# Mutating a nanobody against a rubredoxin-like protein

Our target is a rubredoxin-like domain-containing protein from Weeksellaceae: MIEYNCRVCGFNIFPDEFWEDESPTYLICPCCGCESGNDDYKIDSIKQYRDIWISKGAKWFNPKEIPEDWHLEEQLEKIPTKFR

Our starting nanobody, numbered sequentially rather than by an antibody scheme, is: QVQLVESGGGLVQPGGSLRLSCAASGSIGKIVRMGWYRQAPGKQRELVAHIHLDGKTKYADSVKGRFTISRDNAKNTVYLQMNSLKPEDTAVYYCNEKVPVRGRGYGDRGTLEESWGQGTQVTVSS

Modelled complex:
């Protein structure tokens, strides 16, 4: 099973991957800066990272990748259910 | 750019064993996933086995219990021990690996690159 959506913030990295067969790819989410395998292994760590990121204004790790007409609320809806 | 060199294929009788090796060269850093696919004539290429950097493995159902994948991270080499071979295992076996390539700019996420070997023939026939 391939995970295209960041477990923290919901950013879709397709055609790259954050996780494959329950193993990390170690890619960094350009939105929240979460590194697959380091910051998103446990649900408690995911929620803590997300809370801190949101509390700091939900700023993009790589601002050059911000999509046109981006809205935080819409992206958070893309977080896979089991990581909310 | 990573180069993959496969070895260990050949002709073997049913019930026999073979050990495939795939050495990666030119790679520096994490090789996130190493593995084997196979393709028989007239069939689609299929996964045989993967082994990830964190040690997790995945096997096709048709080879589970007969094949064992392992990796030597110091040599960037993946091995496939194939026991109890059957005629149905006849195929070209391809080494495959996946590597995250970090970007060069500040804040660049990087991308995943995938490399394939040339393939090695395994023939199981009496």
């Amino acid at each position: 099973m391939i995970e295209y959506n960041c477990r923290v913030c919901g950013f879709n990295i397709f055609p790259d991957e954050f996780w494959e067969d329950e193993s990390p790819t170690y890619l960094i989410c350009p939105c929240c800066g979460c590194e697959s395998g380091n910051d998103d292994y446990k649900i408690d760590s995911i929620k803590q990272y997300r809370d801190i990121w949101i509390s700091k204004g939900a700023k993009w790790f790589n601002p050059k990748e911000i999509p046109e007409d981006w809205h935080l609320e819409e992206q958070l809806e893309k977080i896979p259910t089991k990581f909310r | 750019q990573v180069q993959l060199v496969e070895s260990g294929g050949g002709l073997v009788q049913p019930g026999g064993s073979l050990r495939l090796s795939c050495a990666a060269s030119g790679s520096i850093g994490k090789i996130v996933r190493m593995g084997w696919y196979r393709q028989a004539p007239g069939k689609q290429r299929e996964l045989v086995a993967h082994i990830h950097l964190d040690g997790k493995t995945k096997y096709a159902d048709s080879v589970k219990g007969r094949f064992t994948i392992s990796r030597d991270n110091a040599k960037n080499t993946v091995y496939l021990q194939m026991n109890s071979l059957k005629p149905e295992d006849t195929a070209v076996y391809y080494c495959n690996e996946k590597v995250p390539v970090r970007g060069r700019g500040y804040g660049d996420r990087g991308t995943l690159e995938e490399s394939w070997g040339q393939g090695t023939q395994v023939t199981v026939s009496s």

Every statement about binding comes from a prediction, with structures and outcomes alike computed rather than measured.

## Round 1: P100A/R109S

On this prediction, P100A/R109S in CDR3 would make binding much weaker. In the starting design, our first template, R109 lies against target I13 and P30 and forms salt bridges with D16 and E65, while binder P100 only grazes the target. The mutant cannot be placed reliably. Losing those bridges is a plausible cause, although we have changed two things.

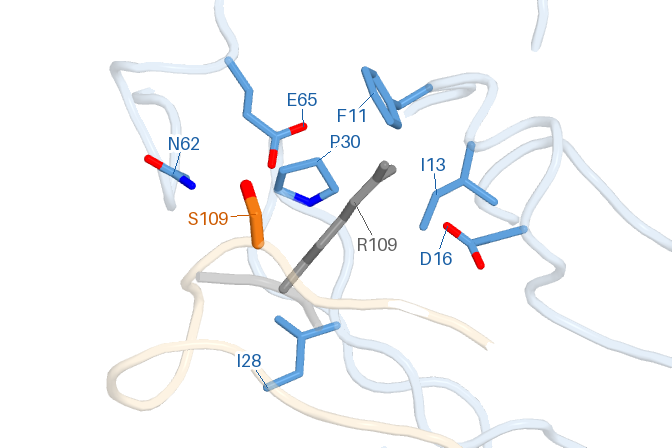
R109S overlaid on the template's pose, old side chain gray and new orange, with target residues including D16 and E65 in blue. These views use one predicted model apiece and draw its polar contacts as dashes; a bond that most other predictions lack is treated as absent in the text.

## Round 2: R33Y/P100F

Once R33Y/P100F is introduced, the predicted interaction weakens sharply. No dependable complex emerges. Tyrosine cannot replace the salt bridge from CDR1's R33 to target E20, though the bulkier residue at binder position 100 may also contribute.

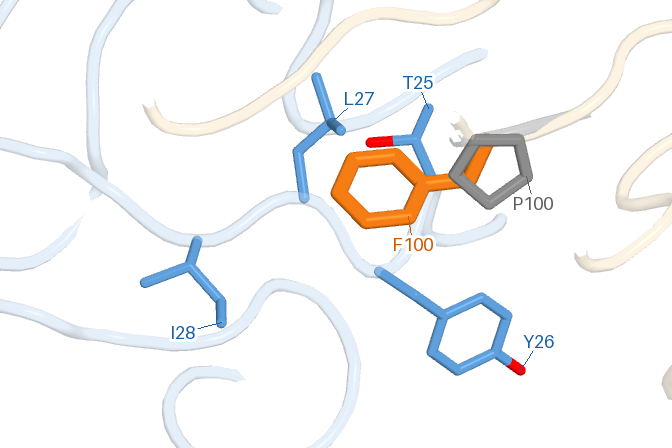
P100F overlaid on the template's pose, beside target T25, Y26 and L27.

## Round 3: H52S/K58R

H52S/K58R likely makes the nanobody a far looser binder than the template. These CDR2 positions originally rest on target E20 and S23 and pair with D21, respectively; now the whole placement is uncertain. Arginine keeps the charge, so we might suspect the missing ring.

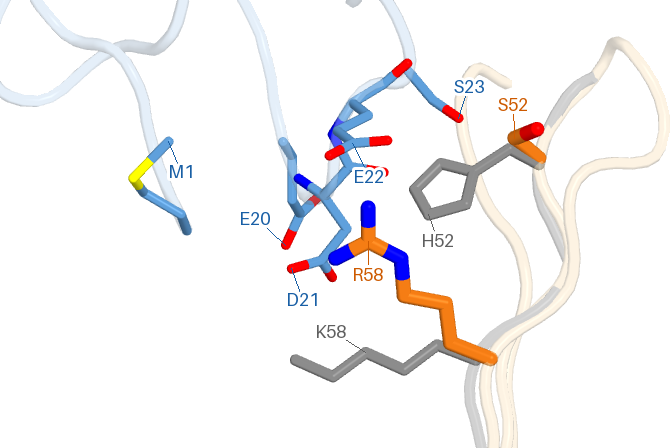
H52S/K58R overlaid on the template's pose, near target E20, D21 and S23.

## Round 4: D108E

As modelled, D108E would make binding much weaker. D108, in CDR3, only brushes target N62, yet one extra methylene leaves no trustworthy binding arrangement. The contacts do not explain this.

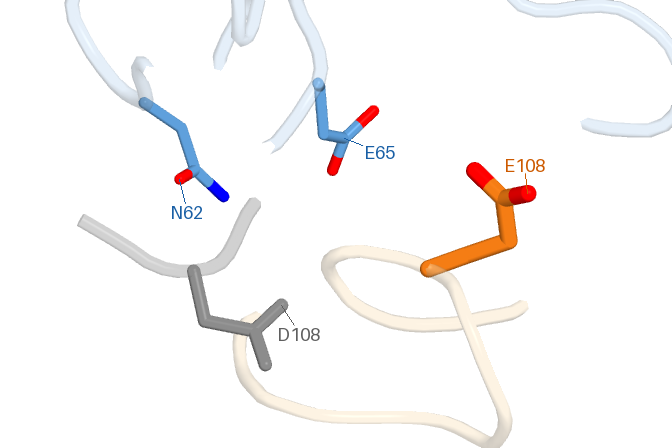
D108E overlaid on the template's pose, near target N62 and E65.

## Round 5: H52F/E113Y

With H52F/E113Y in place, the predicted interaction strengthens, and this becomes our template. F52 keeps histidine's contacts with target E20 and S23 and adds D21. CDR3 position 113 makes no lasting contact before or after. Better ring packing is a reasonable inference, but neither mutation is tested alone.

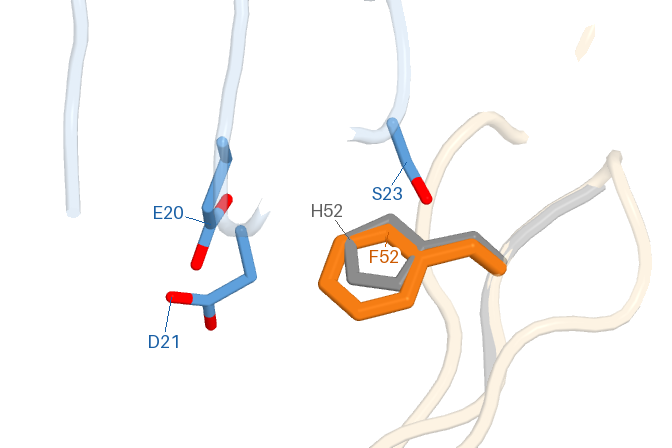
H52F beside target E20, D21 and S23.

## Round 6: Y106F/D108K

Y106F/D108K is expected to give a looser binder. In CDR3, position 106 loses its faint contact with target F61 and N62, and K108 merely skims N62. Binder T111 gains a hydrogen bond to target D16, but binder V32 leaves target T25, and R109 loses its backbone bond to target I28. The cost may therefore be indirect.

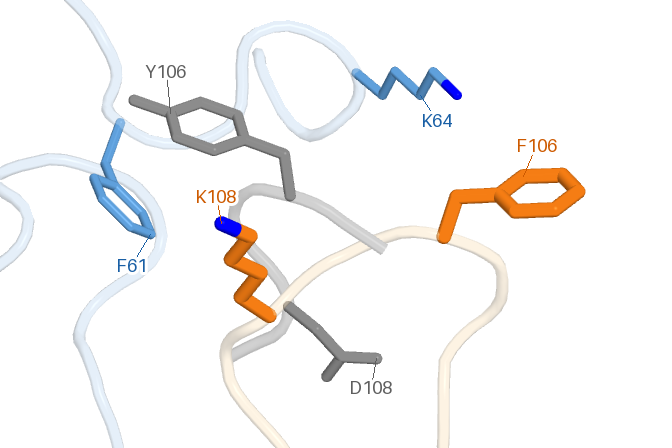
Y106F/D108K with target F61 and K64.

## Round 7: R102N/R109Q

On this prediction, R102N/R109Q would weaken binding. In CDR3, N102 keeps arginine's contact with target I28 and hydrogen-bonds to the backbone at Y26 and I28. Q109 touches target P30 and E65 but gives up the D16 salt bridge, I13 packing and I28 backbone bond. The new contacts apparently cannot repay removing two positive charges beside an acidic surface.

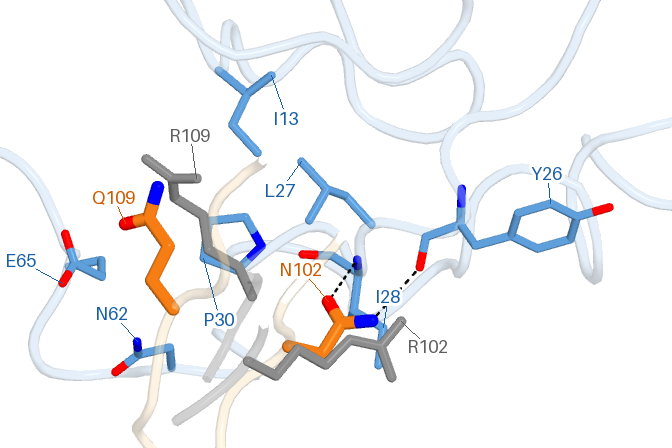
R102N/R109Q among target Y26, I28, P30 and E65.

## Round 8: K56Y/G110Y

Once K56Y/G110Y is introduced, the computed interaction weakens greatly. In the template, CDR2's K56 leans on target E22, and CDR3's G110 just reaches target D16 and L27. The mutant has no convincing placement, perhaps because a charge is gone or because tyrosine crowds the space around glycine.

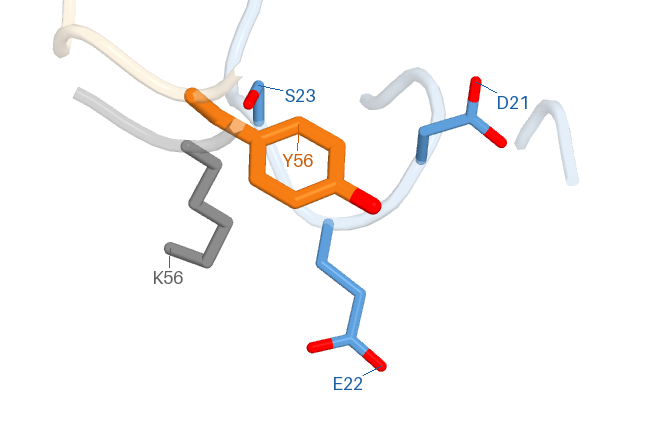
K56Y near target D21, E22 and S23.

## Round 9: L112N/Y113E

L112N/Y113E likely makes a much looser binder. CDR3's L112 nestles among target D16, E17, T25 and L27, with a backbone hydrogen bond to D16; the mutant's position is unresolved. Since Y113E simply restores the starting residue, suspicion falls mainly on trading a hydrophobic leucine for a polar amide.

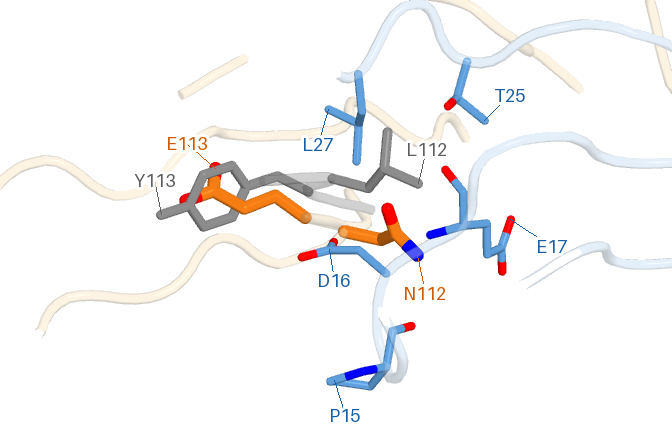
L112N/Y113E overlaid on the template's pose, near target D16, E17, T25 and L27.

## Round 10: P100N

By this calculation, P100N would make binding stronger, so we carry it forward. Proline hardly reaches target T25 and L27, whereas asparagine hydrogen-bonds to the backbone of T25 and Y26. Its amide seems to satisfy groups that proline cannot. Binder K58 also gains packing against target D21.

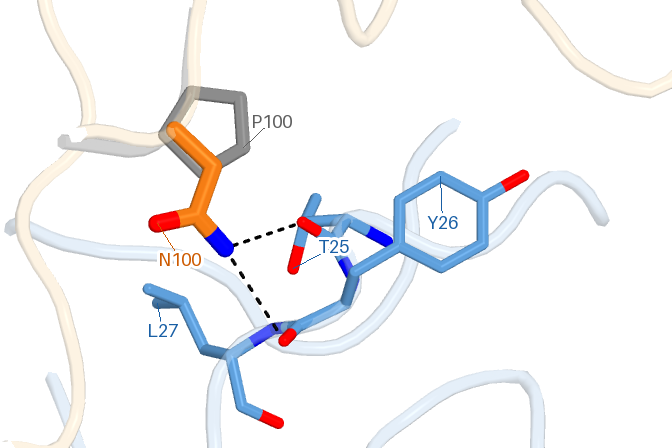
P100N beside target T25, Y26 and L27.

## Round 11: N100F

When N100F goes in, the predicted interaction weakens. The ring sits against target Y26 and L27 but cannot make asparagine's hydrogen bonds. Although binder Y106 gains contact with target F61, binder R102 loses its hold on target Y26 and I28, and V32 leaves target T25. Hydrogen bonding appears more useful here than bulk.

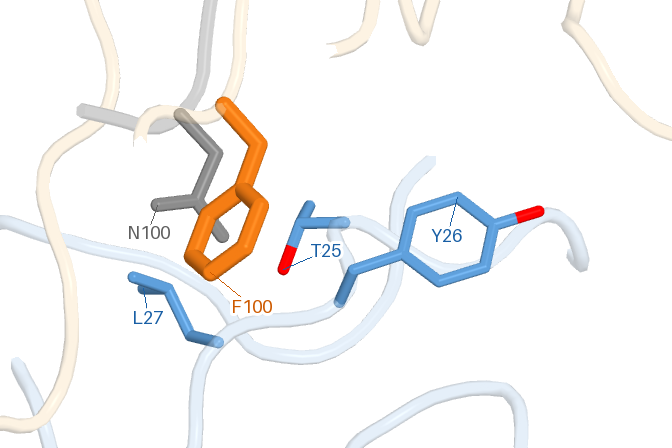
N100F beside target T25, Y26 and L27.

## Round 12: G107D/D108Q

G107D/D108Q likely makes the binder neither tighter nor looser, and we keep the template. CDR3 position 107 loses its backbone hydrogen bond to target N62, while Q108 settles against target F61, which aspartate only grazes. The loss and gain may cancel.

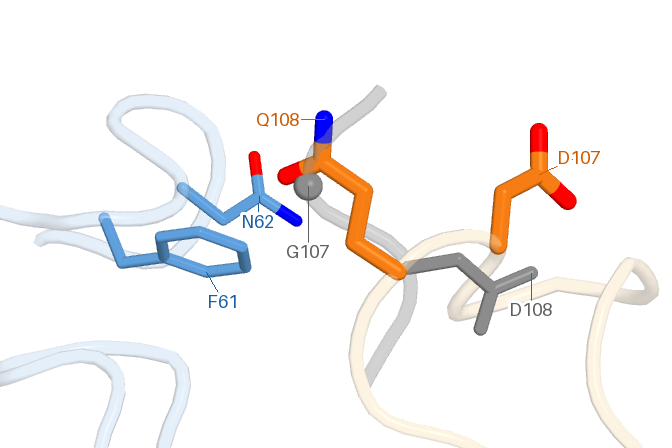
G107D/D108Q with target F61 and N62.

## Round 13: L53V

On this prediction, L53V in CDR2 would make binding weaker. Both side chains touch target Y26, so the contacts offer no clear explanation. Perhaps the shorter valine covers that ring less well.

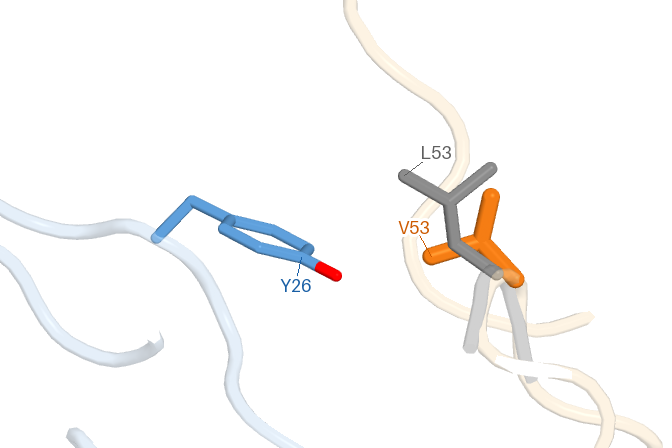
L53V beside target Y26.

## Round 14: R109W

Once R109W is introduced, the modelled interaction weakens dramatically. Tryptophan keeps the backbone bond to target I28 and lies against I28, P30 and N62, but the I13 contact and the bridges to D16 and E65 disappear. This single mutation suggests that aromatic packing cannot replace arginine's charge and reach.

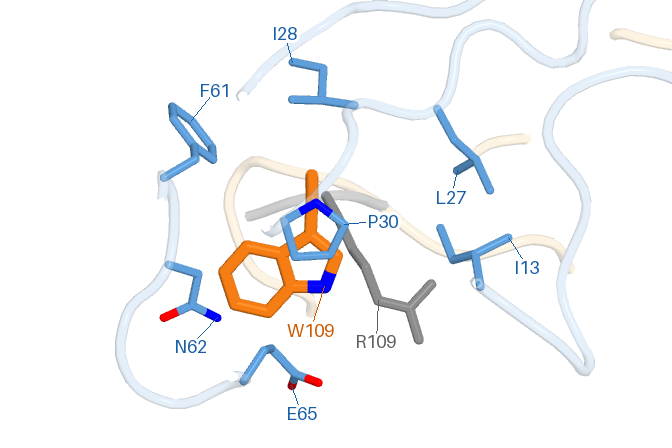
R109W among target I13, I28, P30, N62 and E65.

## Round 15: F52Y

F52Y is expected to make a far looser binder. Phenylalanine fits against target E20, D21 and S23, yet with tyrosine the complex cannot be modelled confidently. The added hydroxyl may lack room or be costly to bury.

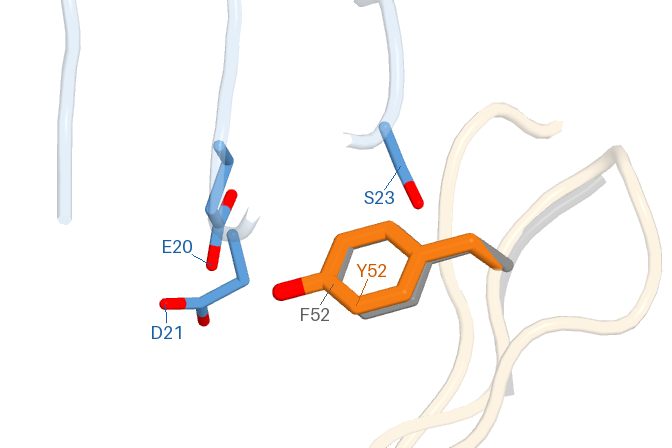
F52Y overlaid on the template's pose, beside target E20, D21 and S23.

## Round 16: L112V

As computed, L112V would make binding much weaker. The nanobody sits differently on the target, and valine touches target I28 instead of leucine's D16, E17, T25 and L27. Being hydrophobic is apparently not enough here; length and branching seem to matter too.

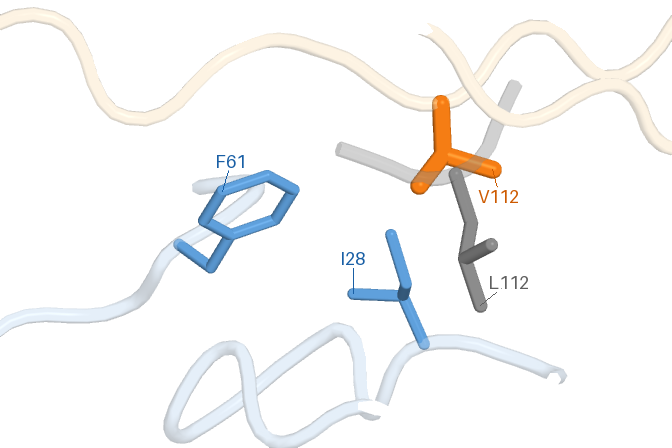
L112V near target I28 and F61, with the template overlaid on the mutant's pose.

## Round 17: K58P/L112Y

With K58P/L112Y in place, the predicted interaction weakens severely. Proline loses lysine's salt bridge and packing with target D21. Y112 keeps most of leucine's contacts and adds a hydrogen bond to target E20, but loses L27. Either mutation could be responsible.

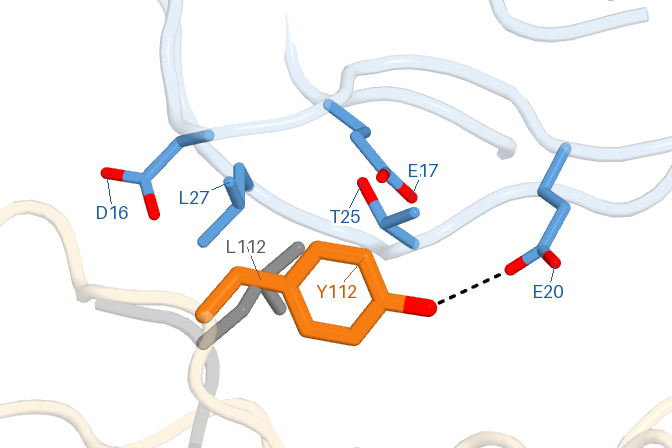
L112Y among target D16, E17, E20, T25 and L27.

## The resulting design: H52F/P100N/E113Y

Our best design carries H52F/P100N/E113Y and is predicted to bind far better than the start, with a confidently modelled interface: QVQLVESGGGLVQPGGSLRLSCAASGSIGKIVRMGWYRQAPGKQRELVAHIFLDGKTKYADSVKGRFTISRDNAKNTVYLQMNSLKPEDTAVYYCNEKVNVRGRGYGDRGTLYESWGQGTQVTVSS

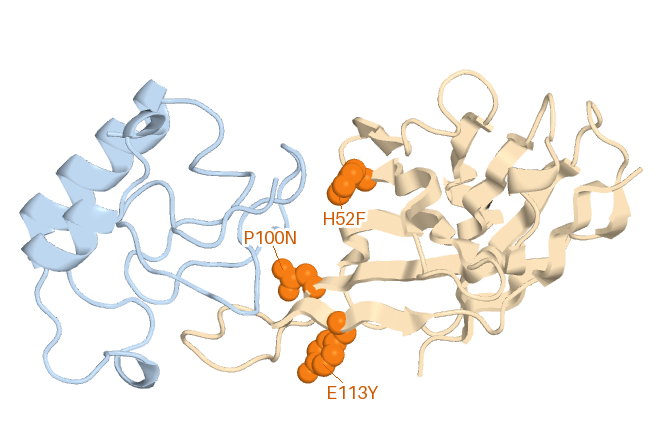
The whole complex, target pale blue and binder pale orange, with H52F/P100N/E113Y as orange spheres.

So what does this target want? The predictions favor positive side chains facing its acidic loops: binder R33 at target E20, K58 at D21, K98 at E17 and E20, R102 at E35, and R109 at D16 and E65. Of these, only R109 is tested alone.

They also favor closely fitted hydrophobic residues: phenylalanine at binder position 52 against target E20, D21 and S23, leucine at 53 against Y26, and leucine at 112 against D16, E17, T25 and L27. At binder position 100, they prefer asparagine, whose amide bonds to the backbone of target T25 and Y26.

They argue against removing the interface's positive charges, shortening either leucine, or putting phenylalanine at 100. Even conservative mutations deserve caution, since F52Y, D108E and L112V each carry a large predicted cost.